# Fitting a helical minibinder to phosphoenolpyruvate synthase

A phenylalanine on a loop of bacterial phosphoenolpyruvate synthase is the landmark of this binding site. Side chains from two helices of a 93-residue minibinder gather around it, while others reach toward the charged and nonpolar residues nearby.

Target sequence: MKLLLKGIPASVGKVSGKARVISLSKESNKLEFGEILVVKITDAQMFVDIMTKAKGLVTDLGGVTSHPAIVSRELGIPCVVATQKATNIIKTGMKIVVDGEKGEVYESD

Starting binder: SEEEFLEYIFEAFEEKFREFKEEARGLPPEEYRAAQVAVQQAMDEIRRAEVSRFEEENGLEELPLEVQRQLAEIRAEFIDRMDEYVEELKAAQ

The two are predicted to dock like this:
């Protein structure tokens, strides 16, 4: 596995899956079941219904008290925030590993 | 105990997974995703309720970190198991 990014650990756990990069809140319906959600940030994008489909969460911005981080801990979704450039480096369809305890994101293939 | 709590959640998720498998076998492929989401919502609701009850019964403001890790692992496992089963159904067609 290759380290792609570091950020702030926001919700413990380690998961692998296909990334879904969403740049606009209106695109949130593109998240497929079991994908890892990768976004810049917005509390408006982190509805509970959308988060049910997420296996993991990675954000460019935000902190451990942001709405996405709080929802991730409530649902037990591994989460790394404040990566700065996850949406630029990670592409939809890329297989990644989110380590929510170390605050690290890896490419698994 | 924490072990009994985790076992209870795992068993509850197993029951929901069995229900999912039975339902999904009778569905057309375009309905698999909706069934996965509905069952995952039910599992997430069970987790929320049981975590809240456990925290109240034990005077906790949050779960111990080890319990949090194991719950995250259980959630990821059942997501993977549902995905795998859907792929098996698609392959059988």
């Amino acid at each position: 596995m290759k380290l792609l990014l570091k950020g702030i650990p926001a919700s413990v756990g380690k998961v692998s899956g296909k990334a879904r990069v969403i740049s606009l809140s209106k695109e949130s319906n593109k998240l497929e079941f079991g994908e890892i959600l990768v976004v810049k940030i917005t509390d408006a994008q982190m509805f509970v219904d959308i988060m049910t489909k997420a296996k993991g969460l990675v954000t460019d911005l935000g902190g451990v008290t942001s709405h996405p981080a709080i929802v991730s801990r409530e649902l037990g979704i591994p989460c790394v925030v404040a990566t700065q450039k996850a949406t630029n480096i990670i592409k939809t369809g890329m297989k990644i590993v989110v380590d929510g305890e170390k605050g690290e994101v890896y490419e698994s293939d | 105990s924490e072990e009994e709590f985790l076992e209870y959640i795992f068993e509850a998720f197993e029951e929901k997974f069995r229900e999912f498998k039975e339902e999904a076998r009778g569905l057309p492929p375009e309905e698999y995703r909706a069934a996965q989401v509905a069952v995952q919502q039910a599992m997430d609701e069970i987790r929320r309720a049981e975590v809240s009850r456990f925290e109240e019964e034990n005077g906790l403001e949050e779960l111990p970190l080890e319990v949090q890790r194991q719950l995250a692992e259980i959630r990821a496992e059942f997501i993977d198991r549902m995905d795998e089963y859907v792929e098996e159904l698609k392959a059988a067609q």

All structures and binding effects described here are computed predictions, and none has been measured.

The phenylalanine is target F33, surrounded by Q36 and Q40 from binder helix 2 and by I79, M82 and D83 from helix 3. Helix 2 also lies against target T52, K53 and L75, and helix 3 against target V12, K55 and I77. Each candidate below is made from the parent, meaning the best design so far, and compared with it. Mutations always refer to the binder.

## R75H

Assuming the binder acquires R75H, the complex is predicted to be far less stable. In the parent, R75 reaches from helix 3 to hydrogen-bond with the backbone of target T52, A54 and L75, and rests against target I77. The candidate has no reliable bound structure, but a likely explanation is that histidine, shorter and usually uncharged, cannot span this network. R75 stays.

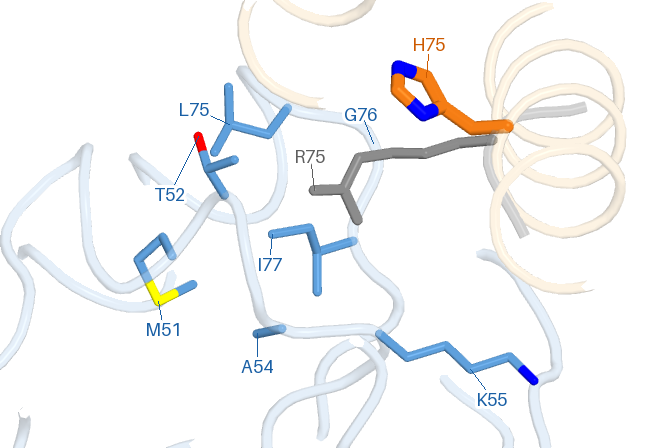
R75H laid onto the parent's pose, with the old side chain gray, the new one orange and target residues, including T52, A54, L75 and I77, blue. Dashes in these pictures mark polar contacts in a single prediction; only those that persist from model to model count as bonds in the text.

## D83N

The predicted outcome of D83N is no real change in binding. Binder D83, on helix 3, lies against target F33, whereas asparagine hydrogen-bonds to that residue's backbone. Contacts also appear elsewhere, including binder V37 with target F33 and binder A72 with target P78. These additions bring no net advantage, and the parent is kept.

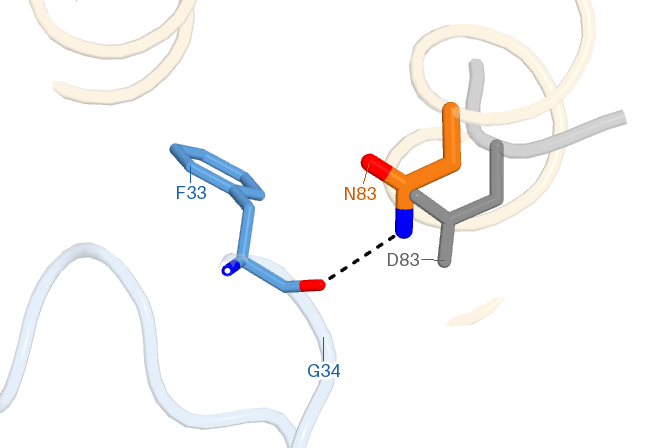
D83N beside target F33 and G34.

## D80S

Candidate D80S is predicted to be strongly affinity-lowering. D80, on binder helix 3, forms a salt bridge with target K55. Serine is neutral and shorter, so loss of that pairing is a plausible cause, although the candidate cannot be placed on the target with confidence. D80 is retained.

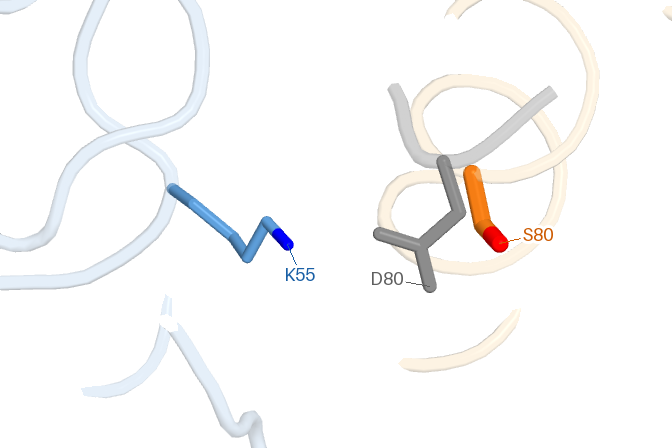
D80S beside target K55.

## R47L

With R47L, the complex is expected to be much less stable. The parent's R47, on helix 2, leans against target L75. Leucine might seem a natural partner for another leucine, yet no dependable binding arrangement emerges. This suggests that arginine supplies reach or polar chemistry beyond simple packing. The mutation is dropped.

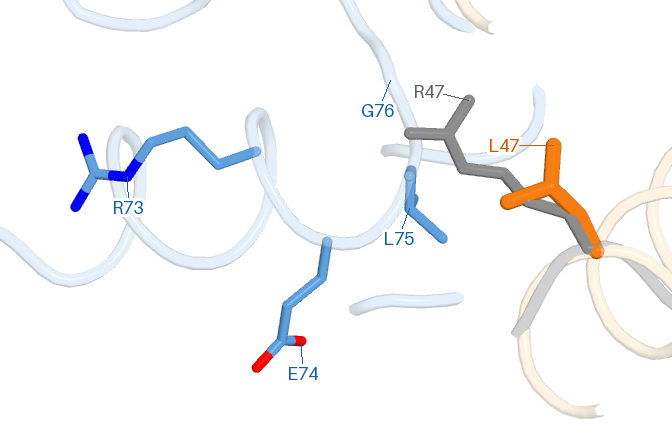
R47L laid onto the parent's pose, near target R73, E74, L75 and G76.

## I74L

The computed outcome of I74L is a gain in binding. Neither isoleucine nor leucine makes a persistent target contact from this helix 3 position. Nearby, however, binder A72 now meets target P78, and binder A76 meets target K55. Moving the side chain's branch away from the backbone suits a helix and may let this one settle more closely against the target. The I74L candidate becomes the parent.

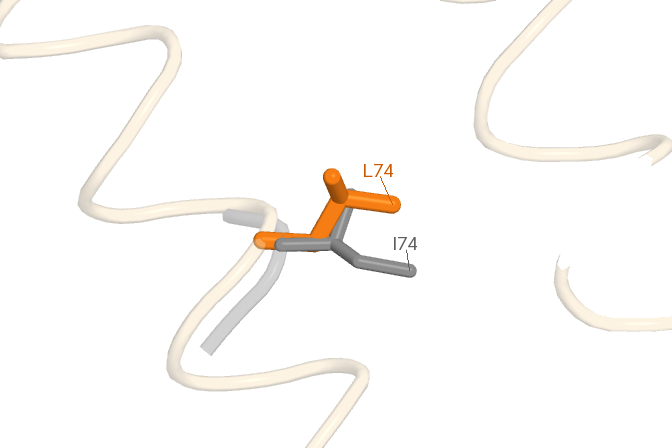
I74L, with no target residue close enough to be drawn.

## A76R

A76R is modelled as sharply affinity-lowering. The small methyl group of A76, on binder helix 3, sits against target K55. Arginine brings bulk and a positive charge next to that lysine. Crowding or repulsion could explain the loss, but the candidate's placement is too uncertain to tell which. The parent keeps A76.

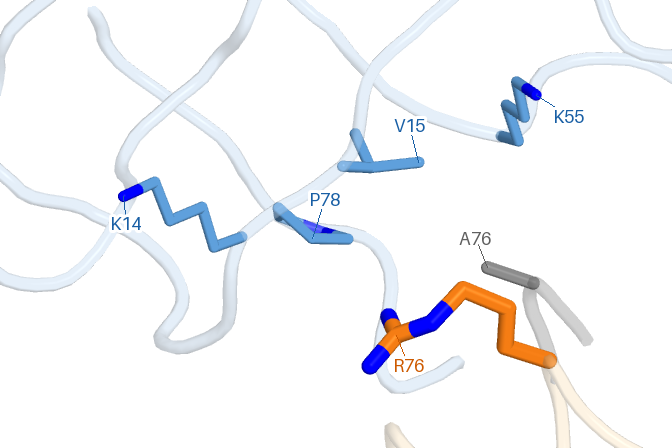
A76R near target K14, V15, K55 and P78.

## Q40M+D83S

If the binder takes on Q40M+D83S, the complex is predicted to be about as stable as before. On helix 2, methionine lies against target F33 and T52, just as glutamine does. On helix 3, serine only grazes the target F33 that aspartate rests against. Both mutations may be tolerated, or their effects may cancel. Neither is carried forward.

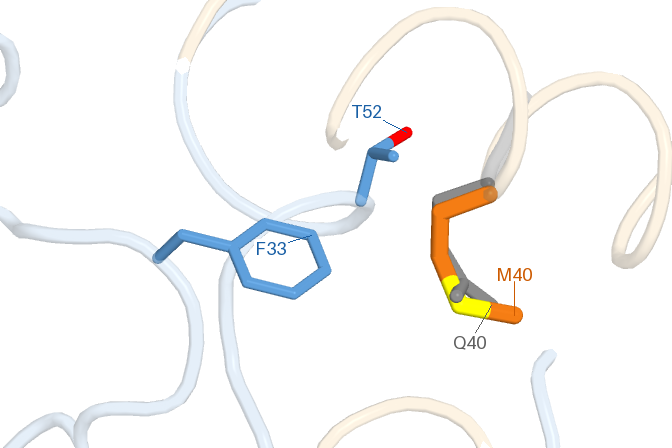
Q40M beside target F33 and T52.

## R47K+E73R

The expected outcome of R47K+E73R is a large loss of binding. In the current parent, R47 hydrogen-bonds to the backbone of target E74 as well as touching target L75, while binder E73, on helix 3, only brushes target K14. The candidate yields no trustworthy complex. Lysine keeps the charge but lacks arginine's broad hydrogen-bonding head, and the new arginine at binder position 73 could repel target K14. Either mutation may be responsible, and both are discarded.

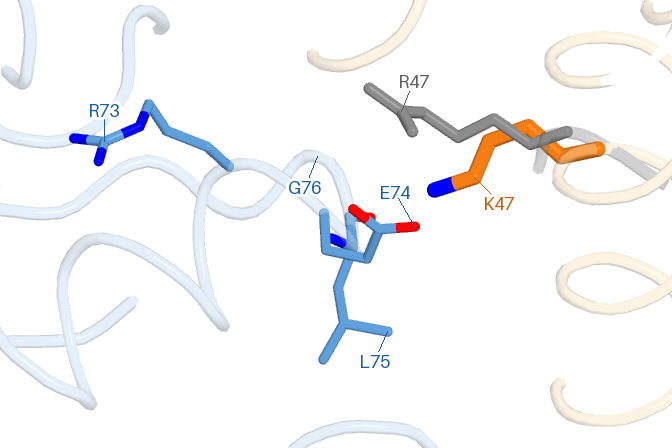
R47K near target R73, E74, L75 and G76.

## R47A

R47A is computed to be strongly affinity-lowering. Alanine makes no lasting target contact, giving up both the backbone bond to target E74 and the packing against target L75. Elsewhere, binder R75 loses its bond to the backbone of target T52, and binder D44 gains contact with target M51. Taken with the leucine result, this suggests that position 47 needs a long side chain with a hydrogen-bonding tip. The parent is unchanged.

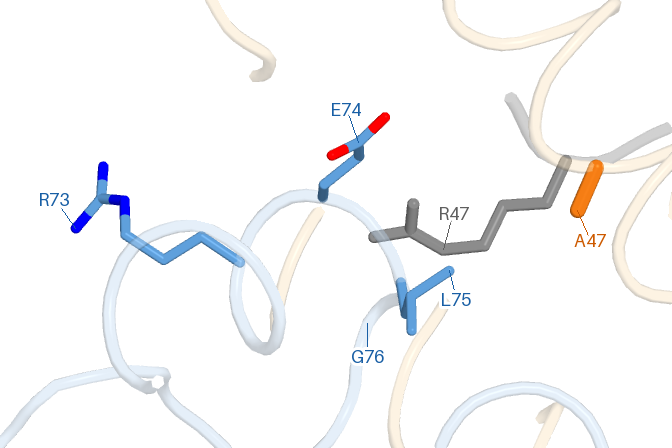
R47A near target R73, E74, L75 and G76.

## Q36V

Assuming the binder acquires Q36V, the modelled complex is far less stable. Q36, on binder helix 2, forms part of the wall around target F33. Valine is more hydrophobic, but it is also shorter and less favorable in a helix. It may fail to cover the ring, though there is no reliable bound structure to confirm this. Q36 stays.

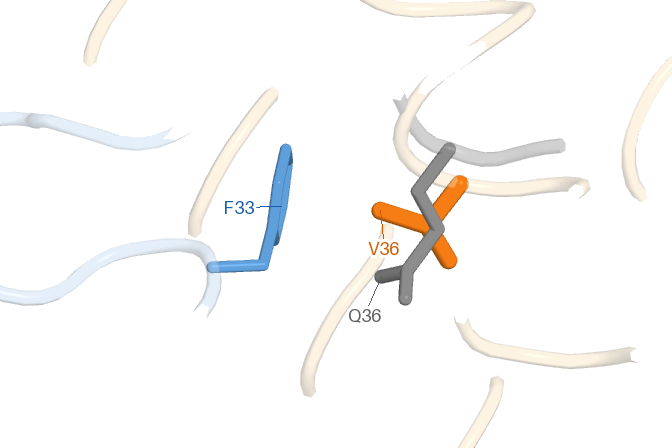
Q36V beside target F33.

## Q36N+Q40F+D80E

The predicted result of Q36N+Q40F+D80E is a large loss of binding. Binder N36 still touches target F33, binder F40 still touches target F33 and T52, and binder E80 preserves the salt bridge to target K55. Elsewhere, binder A76 loses contact with target K55, while binder R48 gains contact with target L75. These modest shifts do not explain so large an effect, and no single mutation can be blamed. All three are dropped.

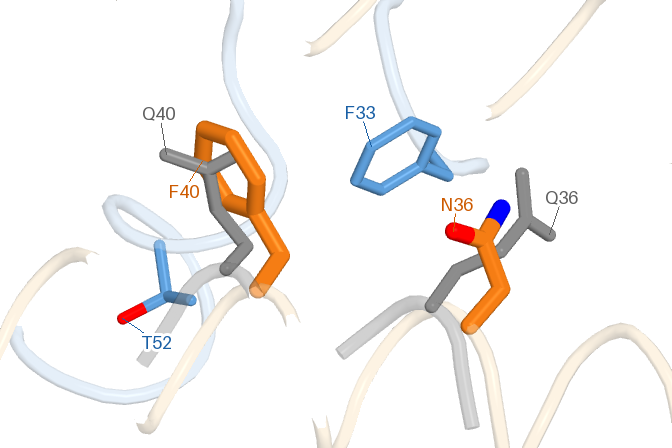
Q36N+Q40F beside target F33 and T52.

## D44N+I46V

Candidate D44N+I46V is predicted to be affinity-enhancing. Both positions lie on helix 2. The parent's D44 makes only glancing contact with target T52, whereas N44 hydrogen-bonds to the backbone of target M51 and rests against target L75. An amide can donate a hydrogen bond to a backbone carbonyl, which a charged carboxylate cannot.

Position 46 has no steady target contact before or after. Elsewhere, binder V37 meets target T52 and binder R47 bonds to the backbone of target L75, although binder R75 loses its bond to target T52. N44 offers the more visible explanation, but V46 may contribute indirectly. Both pass into the new parent.

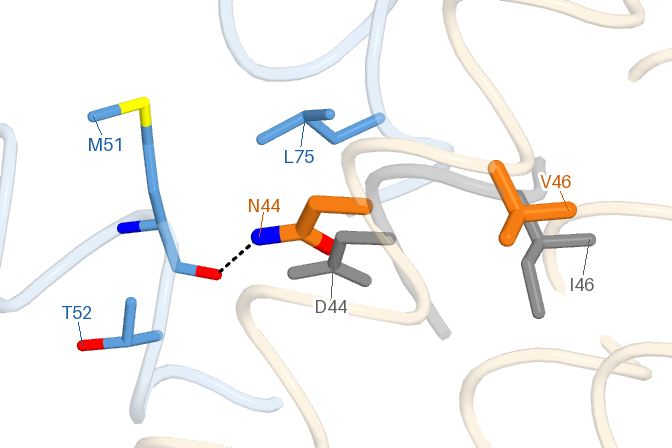
D44N+I46V with target M51, T52 and L75.

## R33E+V37E+D83M

With R33E+V37E+D83M, the complex is expected to be more stable. On helix 2, binder position 33 trades a salt bridge with target E32 for packing against target F33 and a hydrogen bond to its backbone. Binder E37 keeps valine's contacts with target T52 and K53 and adds a salt bridge to that lysine. On helix 3, M83 maintains contact with target F33 and extends to target G34.

Better charge matching near the lysine and more nonpolar cover near the ring may both help, but their contributions cannot be separated. This candidate becomes the parent.

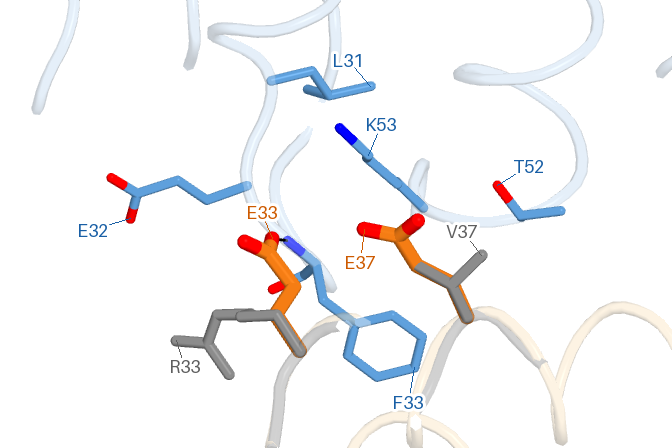
R33E+V37E near target E32, F33, T52 and K53.

## A72V

The computed outcome of A72V is essentially unchanged binding. A72, on binder helix 3, touches target G76, and the larger valine also reaches target P78. Meanwhile, binder Q41 and N44 shift their packing to target M51, and binder R47 loses its bond to the backbone of target L75. Gains and losses appear to balance, so A72 remains.

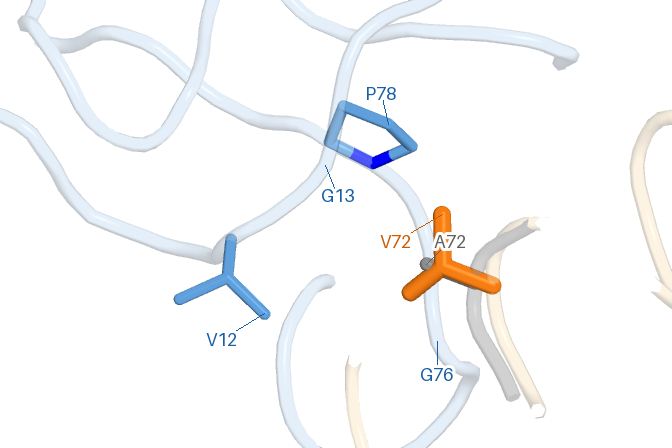
A72V near target V12, G13, G76 and P78.

## N44M+R69F

N44M+R69F is modelled as strongly affinity-lowering. Binder M44 lies against target M51 and L75 but cannot reproduce asparagine's hydrogen bond to the backbone. On helix 3, R69 only skims target V12 and E101, whereas F69 settles against target G13. Farther away, binder E33 loses its bond to target F33, and binder E37 loses its salt bridge with target K53. The new contacts seem a poor exchange for these polar ones, though either mutation could drive the loss. Neither is kept.

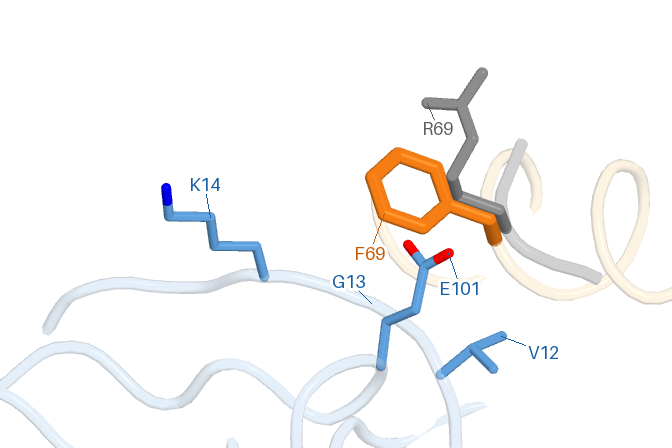
R69F near target V12, G13, K14 and E101.

## R47E

Assuming the binder acquires R47E, the complex is predicted to be far less stable. The parent's R47 hydrogen-bonds to the backbone of target E74 and L75, at the end of a target helix, and lies against the leucine. No convincing bound arrangement is found for the candidate. Glutamate cannot donate those bonds and may also be repelled by target E74. R47 is retained.

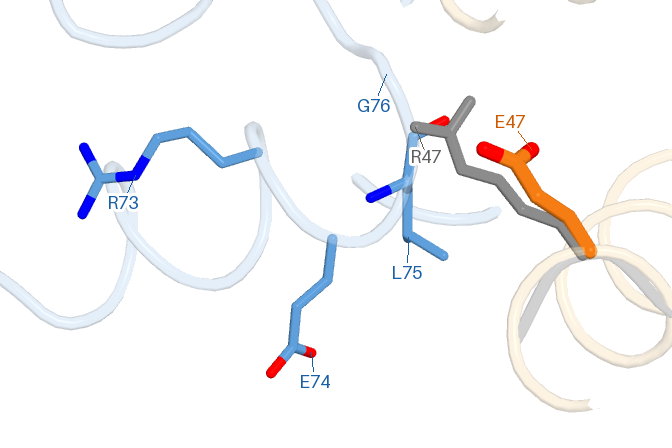
R47E laid onto the parent's pose, near target R73, E74, L75 and G76.

## R33E+V37E+D44N+I46V+I74L+D83M

The best design overall carries these six mutations. Its interface is modelled with confidence, and it is predicted to bind far better than the starting binder.

Final binder: SEEEFLEYIFEAFEEKFREFKEEARGLPPEEYEAAQEAVQQAMNEVRRAEVSRFEEENGLEELPLEVQRQLAELRAEFIDRMMEYVEELKAAQ

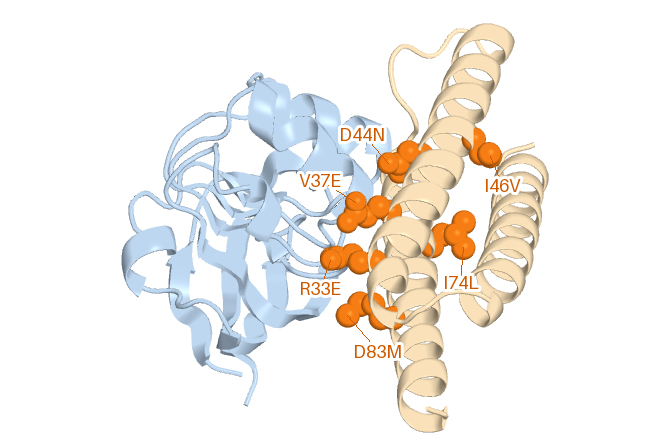
The whole final complex, with the target pale blue, the binder pale orange and side chains that differ from the start shown as orange spheres.

## What the target favors

The predictions favor a binder that offers hydrogen bonds to the target's backbone. Arginine suits binder position 47, beside target E74 and L75, and position 75, beside target M51 and A54. An amide at binder position 44 fits the same pattern, although its benefit is seen only together with I46V.

Around target F33, the favored binder keeps Q36, I79 and M82, the last two untested by mutation, and adds E33 and M83. Binder positions 40 and 83 appear to allow some variation. Acidic side chains suit the target's lysines, with binder D80 facing K55 and binder E37, introduced alongside E33 and M83, facing K53. On binder helix 3, leucine is preferred at position 74, alanine suits position 76, and either alanine or valine serves at position 72.

The predictions argue against replacing binder R47 or R75 with shorter side chains, removing the charge of binder D80, shortening binder Q36, or placing a bulky positive residue beside target K55. They favor keeping the backbone hydrogen bonds and lysine salt bridges over trading them for nonpolar contact.